Mutating a minibinder against a TONNEAU 1b-like protein

The target is a TONNEAU 1b-like protein from flowering plants, or possibly one domain of it: MEERAGGKNTGFIPDMPVLMYQMVFEFLTHKDGRLLTALACEYLDWAQLGHTLKVYLPECNMQKDFWKAELKDFCSKNGYDFNRNRESGPLLLDVLEGYLKYEV

The starting design is an 85-residue minibinder with three helices: PPLTPEERREAFNHLLGGAQFFMVQVDKRVARGDFSNPDFTRETARAQLNQYIRAFENFDKGGDPEIARKARKIIAHIRKVKAKL

In silico complex, binder last:
Amino acid sequence: MEERAGGKNTGFIPDMPVLMYQMVFEFLTHKDGRLLTALACEYLDWAQLGHTLKVYLPECNMQKDFWKAELKDFCSKNGYDFNRNRESGPLLLDVLEGYLKYEV
Amino acid sequence: PPLTPEERREAFNHLLGGAQFFMVQVDKRVARGDFSNPDFTRETARAQLNQYIRAFENFDKGGDPEIARKARKIIAHIRKVKAKL
Repeated sequence: MEERAGGKNTGFIPDMPVLMYQMVFEFLTHKDGRLLTALACEYLDWAQLGHTLKVYLPECNMQKDFWKAELKDFCSKNGYDFNRNRESGPLLLDVLEGYLKYEV
Repeated sequence: PPLTPEERREAFNHLLGGAQFFMVQVDKRVARGDFSNPDFTRETARAQLNQYIRAFENFDKGGDPEIARKARKIIAHIRKVKAKL
């Protein structure tokens, strides 16, 4: 894959990973990265990194229950179940699955 | 006020990511037969999918041919998932 930042572009078509990156990036950075931050918190909780989560939230200037509230608001009609087991994986994997499974 | 082309693309991609994520949640609930949560019943899931279809229909009408094509493709996906409910 060839990519350019103001260099000479000789007609390479962007490949699938570049196009998928742009779509995922714009989804995750919505509300100035608020969703991405909440998903990061959810990953830390899923990975049982509770001490890391405790320091991450203050560094982001977020309250203790920020990420559950944000994800509940995001998922209120999207069906997130906070009682998921570890076999389900972090929600970031479901985001990726959606882009792969429901390709446009 | 009308969105710029960039703002329209961002709004579309945000809606697209949400719909794709939601369809994954529907598939998982269908696979395990779990609609006991009052926040996620067959009826509320179907209603949410219908709301996504209407929103993407607006993008289909929006005048950007690439976005319209993607909107039609995601609507087709949504209808297939809805049929499982």

The binder's first helix lies across target Phe74, Leu91, Asp94, Val95 and Gly98, and its third helix meets the target's tail, Tyr102 to Val104. A binder loop reaches target Asn78 and Gly79. All structures and effects described here come from computation, not from experiment. Each design is compared with the baseline, the best design up to that point.

Does M23D confer improved recognition of the target?

Result: No, predicted recognition is far worse. Binder Met23, in the first helix, rests against target Tyr102. Asp23 keeps that contact and adds a hydrogen bond to Tyr102 and a salt bridge to target Lys101, but the binder shifts and its Asn13 loses target Met23 and Glu26. Possibly the new bonds cannot repay the cost of stripping water from a carboxylate.

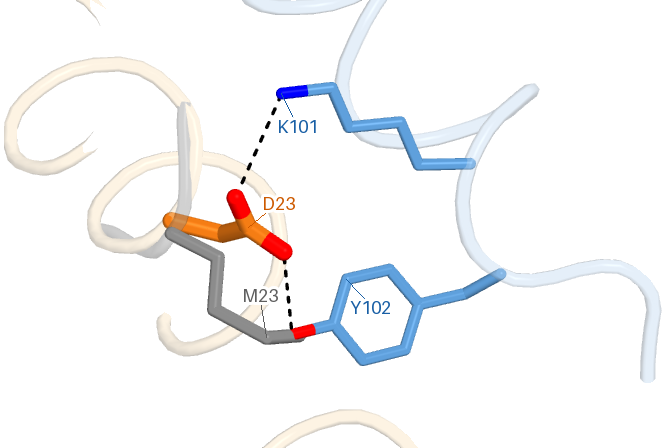
M23D near target Lys101 and Tyr102, with the old side chain gray, the new one orange and target residues blue. Here and below, any dashes link polar atoms that lie close in one sampled model; the text goes by what most predictions agree on, which may be fewer bonds.

True or false: compared with the baseline, H77N changes binding very little.

Result: True, as modelled. In the third helix, binder His77 touches target Tyr102 and hydrogen-bonds to the backbone of target Glu103. Asn77 keeps only the first contact, but binder Lys73 takes over the bond, which may compensate. His77 stays.

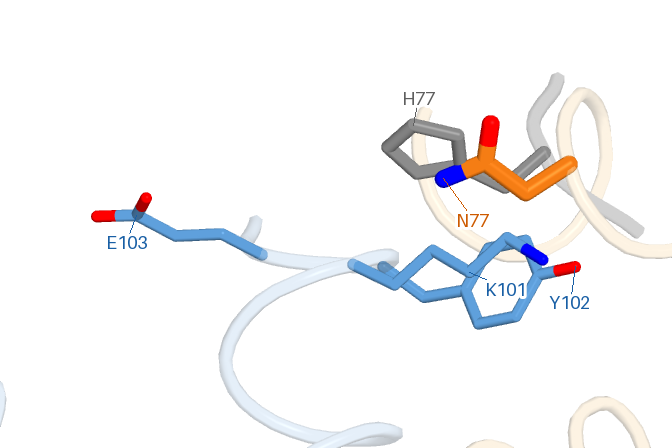
H77N with target Lys101, Tyr102 and Glu103.

Does the G17R and Q25L variant bind more tightly than the baseline?

Result: No; predicted binding is weaker. In the first helix, Gly17 grazes target Phe27 and Tyr99, while Arg17 finds no lasting partner. Leu25 trades the hydrogen bond from Gln25 to target Asp94 for contact with target Tyr80, and the binder moves. Either mutation could be responsible.

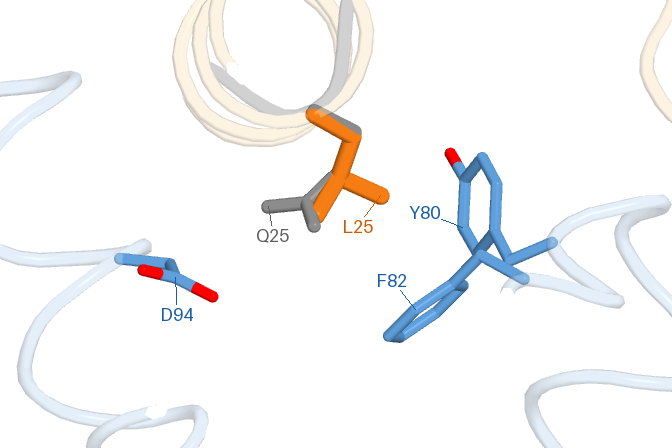
Q25L with target Tyr80, Phe82 and Asp94.

Do Q20Y and V24N together improve recognition?

Result: No, computed recognition worsens. Binder Gln20, in the first helix, lies against target Gly98 and Tyr99 and hydrogen-bonds to the Tyr102 backbone. Tyr20 touches all three but lacks that bond. One turn along, Val24 rests on target Asp94 and Glu97, whereas Asn24 hydrogen-bonds to Glu97 and Lys101. The pair fares worse despite these new bonds.

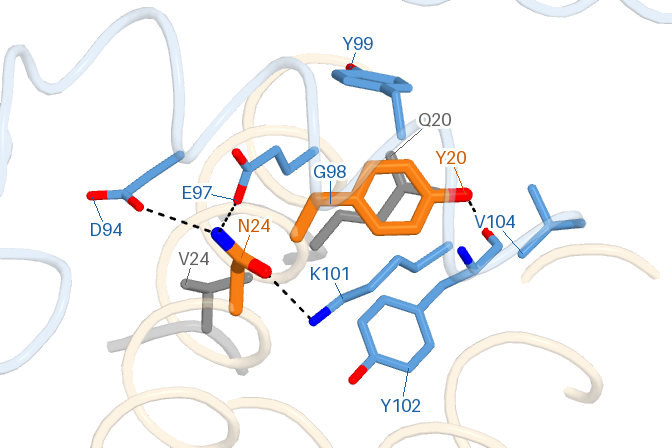
Q20Y and V24N with target Asp94, Glu97, Gly98, Tyr99, Lys101 and Tyr102.

True or false: Q20D with K73F changes binding very little.

Result: False; predicted binding deteriorates sharply. The mutations replace binder Gln20, with its backbone bond to target Tyr102, and Lys73, which leans on target Val104. The variant cannot be placed on the target with confidence, so its contacts are unknown and neither mutation can be singled out.

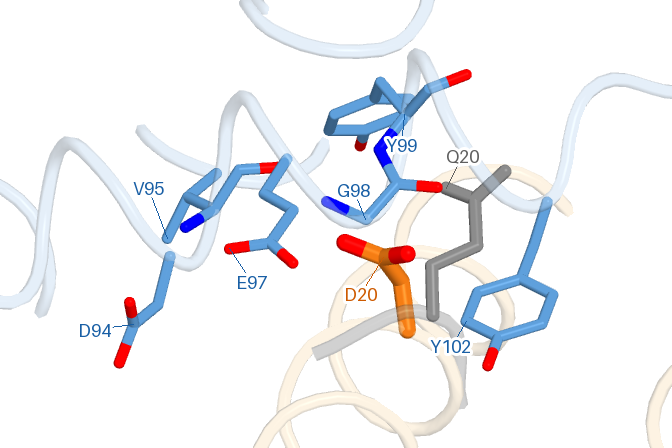
Q20D laid onto the earlier design's pose, with target Asp94, Glu97, Gly98, Tyr99 and Tyr102.

Does the F21S variant bind more tightly than the baseline?

Result: No; binding is expected to be weaker. Binder Phe21, in the first helix, nestles among target Phe74, Leu91, Asp94 and Val95. Ser21 loses Phe74 and Leu91 and, in a shifted pose, hydrogen-bonds to target Tyr80. This largely hydrophobic patch probably needs a large nonpolar side chain to cover it.

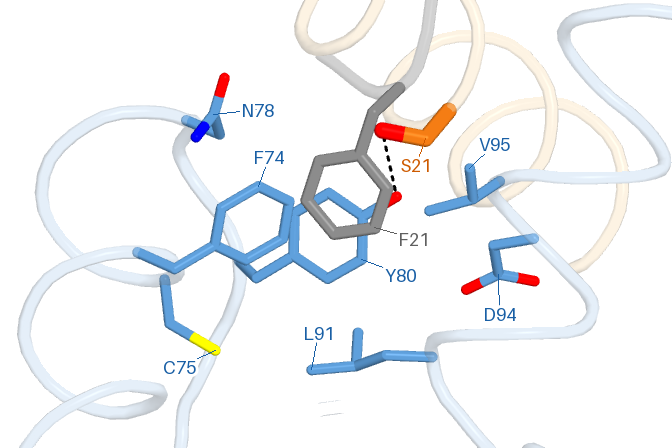
F21S with target Phe74, Tyr80, Leu91, Asp94 and Val95.

Does F40L confer improved recognition?

Result: No; predicted recognition is unaffected. Binder Phe40, in a loop, lies against target Asn78 and Gly79, while Leu40 only brushes Gly79. The ring seems to contribute little in this pose. The starting design remains the baseline.

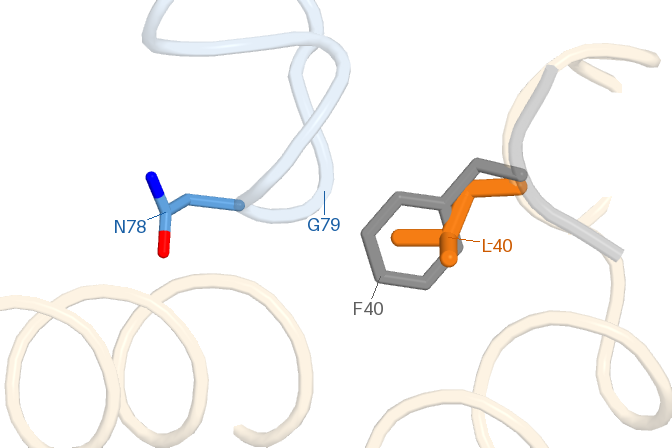
F40L with target Asn78 and Gly79.

True or false: Q48K changes binding very little.

Result: False; predicted binding improves. In the second helix, Gln48 grazes target Lys77 and Asn78, and Lys48 just as lightly touches Asn78 and Tyr80, so its own contacts do not explain the gain. The binder does resettle: its Phe21 and Phe22 meet target Tyr80 and its Arg29 forms a salt bridge with target Asp81, while its Asn13 lets go of target Met23 and Glu26. The benefit may be indirect. Q48K joins the baseline.

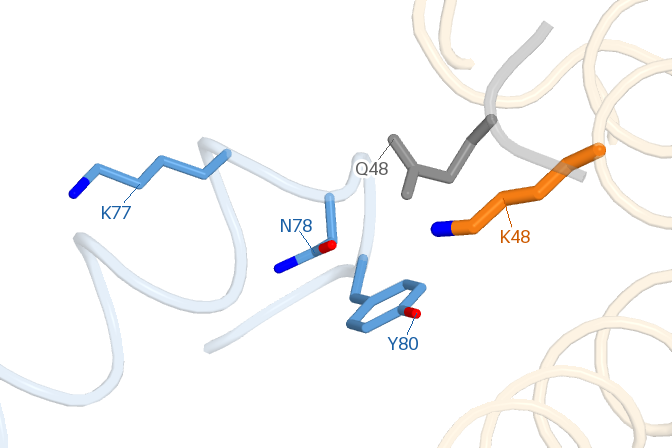
Q48K with target Lys77, Asn78 and Tyr80.

Does the K73R and H77F variant bind more tightly than this baseline?

Result: No, modelled binding is essentially unchanged. Arg73 stays against target Val104, as Lys73 does, and picks up the hydrogen bond to the Glu103 backbone that Phe77 cannot make. Phe77 rests on target Tyr102 and Val104. The pose shifts, but as with H77N the bond passes to a neighbour. Neither mutation is kept.

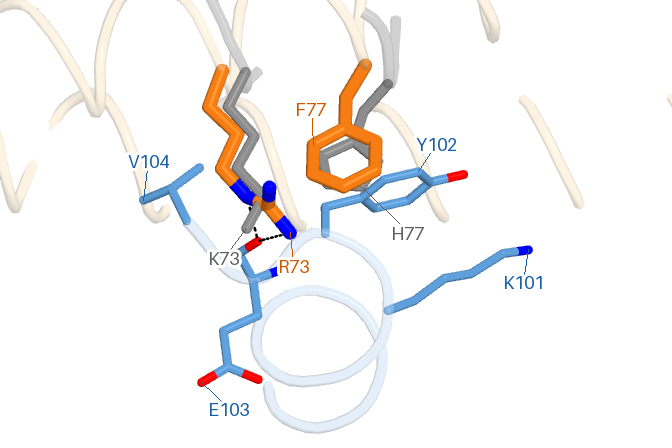
H77F and K73R with target Lys101 through Val104.

Do F40K and K73R together improve recognition?

Result: No, predicted recognition worsens. In this baseline binder Phe40 covers target Gly79 and Tyr80, whereas Lys40 holds no consistent contact. Arg73 simply preserves the contact with target Val104. The lost loop contact is the likelier cause, though it is not tested alone.

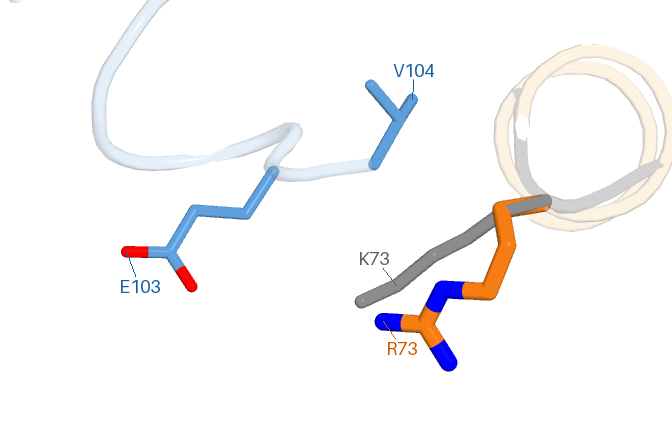
K73R with target Glu103 and Val104.

True or false: Q20Y with H77V changes binding very little.

Result: False; computed binding deteriorates. Tyr20 spreads over target Gly98, Tyr99 and Tyr102 and hydrogen-bonds to the Val104 backbone, but gives up the bond from Gln20 to the Tyr102 backbone. Val77 keeps Tyr102 and loses the bond to Glu103. The binder shifts, and its Arg29 and Arg32 lose their links to target Gly79 and Asp81, respectively. Both designs containing Tyr20 fare worse, though each has a second mutation.

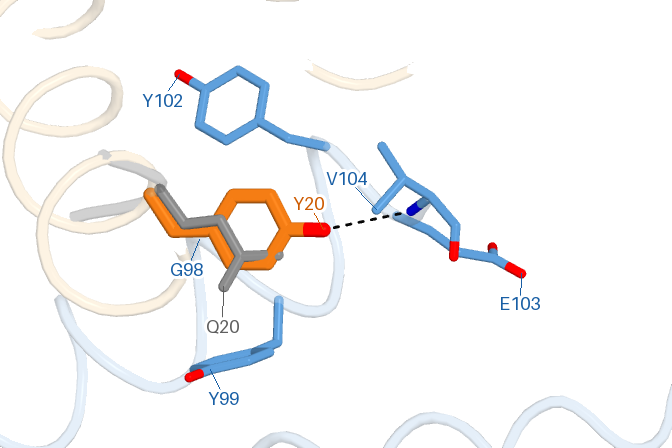
Q20Y with target Gly98, Tyr99, Tyr102, Glu103 and Val104.

Does the N37S variant bind more tightly than the baseline?

Result: No; predicted binding is weaker. From a binder loop, Asn37 hydrogen-bonds to the backbone of target Gly79, which the shorter Ser37 apparently cannot reach. Binder Arg29 and Phe40 also lose their links to Gly79, and binder Arg32 loses its salt bridge to target Asp81. Asn37 may steady this whole group of contacts.

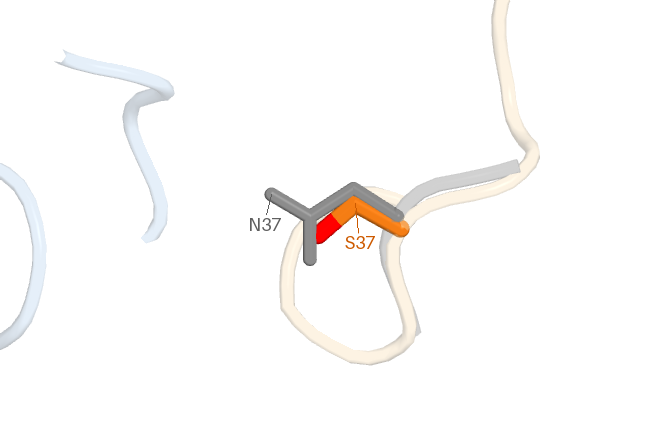
N37S, with no target residue close enough to be drawn.

Do V24H and F40Y together improve recognition?

Result: No, recognition is expected to worsen. His24 keeps the contacts of binder Val24 with target Asp94 and Glu97 and adds hydrogen bonds to Glu97 and Tyr102. Tyr40 covers target Gly79 and Tyr80, as Phe40 does, and bonds to the Asp81 backbone. However, the pose changes, binder Phe21 leaves Tyr80, and binder Arg29 and Arg32 lose their salt bridges to Asp81. These losses may outweigh the local gains.

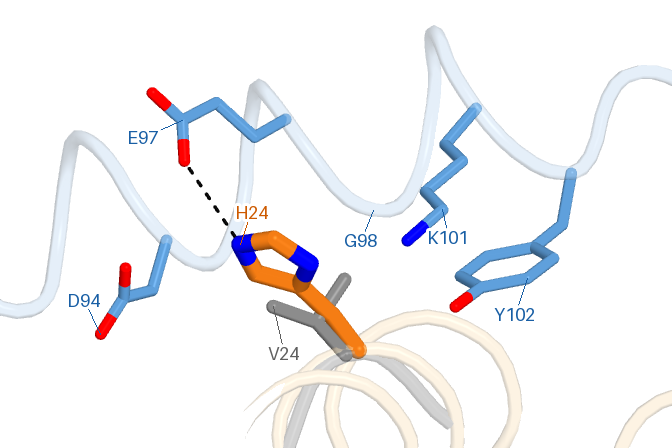
V24H with target Asp94, Glu97, Gly98, Lys101 and Tyr102.

True or false: Q20E changes binding very little.

Result: False; predicted binding deteriorates. Glu20 has nearly the shape of Gln20 and still touches target Gly98, along with Tyr102, but the hydrogen bond to the Tyr102 backbone is gone. Glutamine's amide can donate to a backbone carbonyl and a carboxylate cannot, which plausibly explains the loss. Tyr20 misses the same bond.

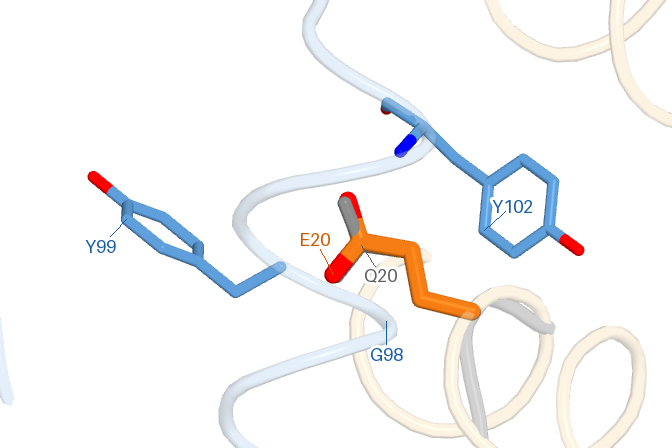
Q20E with target Gly98, Tyr99 and Tyr102.

Does the Q25F and K48R variant bind more tightly than the baseline?

Result: No; modelled binding is much weaker. Binder Phe25 touches target Tyr80, as Gln25 does here, but cannot hydrogen-bond to target Asp94. Arg48, like Lys48, only skims the target around Asn78. The binder moves, breaking the links from its Arg29 to target Gly79, its Arg32 to Asp81 and its Phe40 to Tyr80.

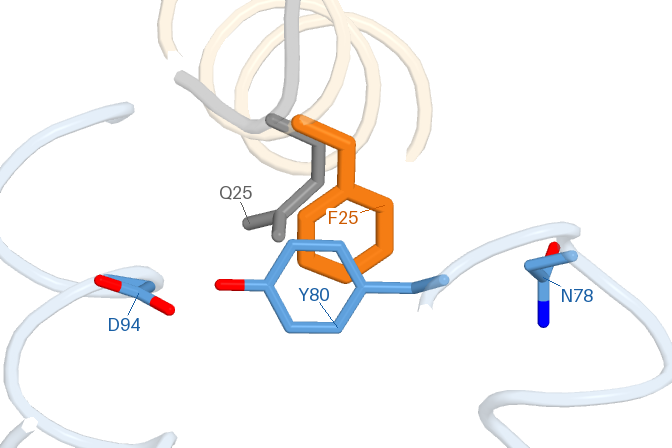
Q25F with target Asn78, Tyr80 and Asp94.

Do F21Y and F40Q together improve recognition?

Result: No, predicted recognition is far worse. Tyr21 keeps target Tyr80, Asp94 and Val95 but exchanges Phe74 for Leu91, and its hydroxyl may sit poorly in this hydrophobic patch. Gln40 only brushes the target loop on which Phe40 rests. The binder shifts and its salt bridges to target Asp81 disappear. The two mutations' shares cannot be separated.

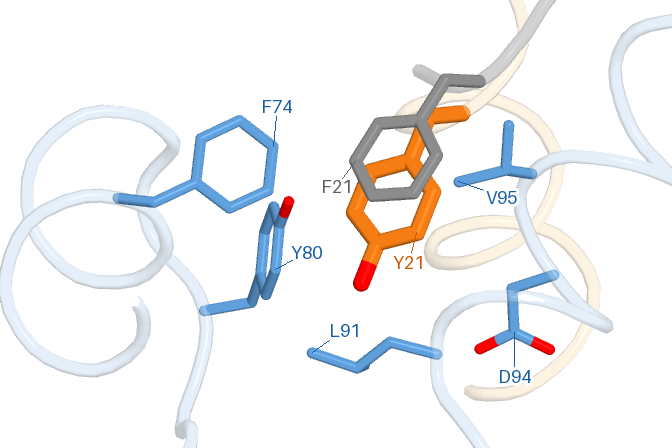
F21Y with target Phe74, Tyr80, Leu91, Asp94 and Val95.

True or false: Q25F alone changes binding very little.

Result: False; computed binding deteriorates. Binder Phe25 lies against target Tyr80 and Leu91, without the bond from Gln25 to Asp94. The binder again shifts and loses the same links from Arg29, Arg32 and Phe40, so a bulky hydrophobic group here may disturb the fit along the target loop. The drop is smaller than with K48R included, suggesting that Arg48 adds a cost in that pairing.

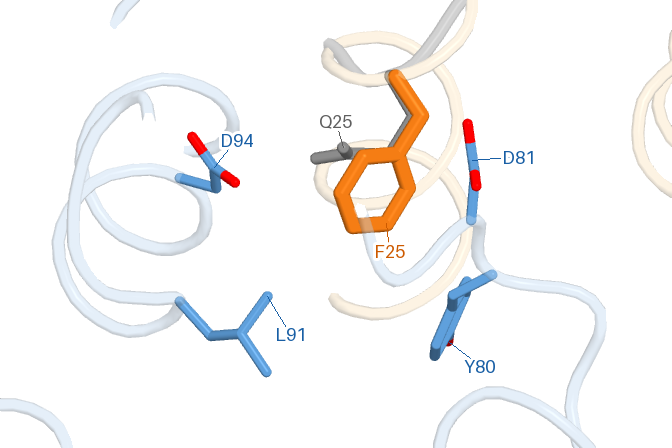
Q25F with target Tyr80, Asp81, Leu91 and Asp94.

Does the H14R and Q25S variant bind more tightly than the baseline?

Result: Yes, it is predicted to bind more tightly. In the baseline, His14 of the first helix has no stable partner. Arg14 stretches along target Val24, Phe25 and Thr29 and forms a salt bridge with target Asp32. Ser25 gives up Asp94 but tucks against target Gly79 and Tyr80, hydrogen-bonding to the Asn78 backbone and, through its own backbone, to Tyr80. As the binder resettles, its Phe21 and Phe22 meet target Asn78. A small polar residue may fit this loop better than leucine or phenylalanine, but the credit belongs to the pair. Both mutations are kept.

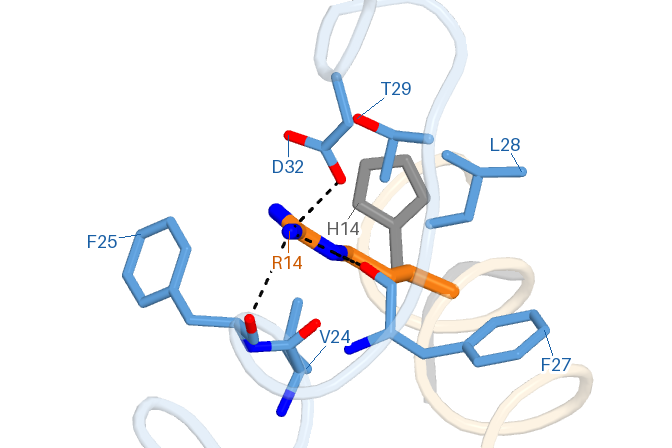
H14R with target Val24, Phe25, Thr29 and Asp32.

The best design overall carries H14R, Q25S and Q48K, and is predicted to bind far better than the start: PPLTPEERREAFNRLLGGAQFFMVSVDKRVARGDFSNPDFTRETARAKLNQYIRAFENFDKGGDPEIARKARKIIAHIRKVKAKL

Its interface is modelled with confidence. Binder Lys48 now forms a salt bridge with target Glu26 and a hydrogen bond to the Lys77 backbone, and the second helix also meets target Met16, Met20 and Met23.

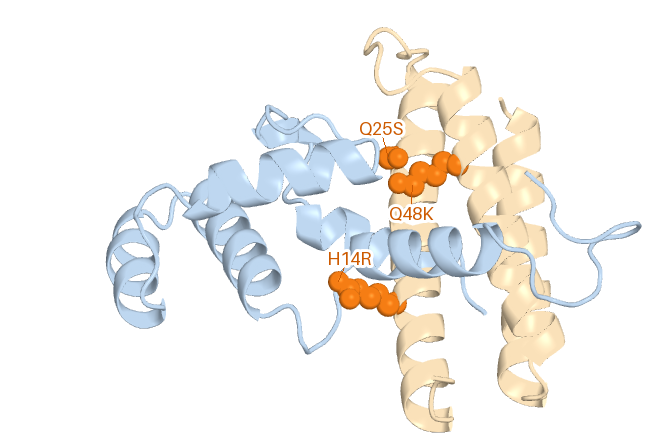
The whole final complex, with the target pale blue, the binder pale orange and the side chains that differ from the start as orange spheres.

The predictions favor a binder whose first helix carries the interface. They favor phenylalanine at binder position 21, against target Phe74, Tyr80 and Val95, glutamine at 20 to bond with the target Tyr102 backbone, and methionine over aspartate at 23. The target loop from Asn78 to Asp81 appears to want polar partners in binder Ser25, Arg29 and Asn37, with a nonpolar residue at 40. Lysine is favored at 48, and arginine at 14, tested only with Ser25, adds a contact with target Asp32. Binder positions 73 and 77 tolerate some change in designs where one of them bonds to the target Glu103 backbone.

The predictions disfavor acidic residues at binder positions 20 and 23, serine at 21 or 37, and bulky hydrophobic groups at 25. On evidence from paired mutations only, they also disfavor tyrosine at 20 or 21 and polar replacements at 24 or 40. A new hydrogen bond is no guarantee of better predicted binding, particularly when the binder shifts and loses its hold on target Gly79 and Asp81.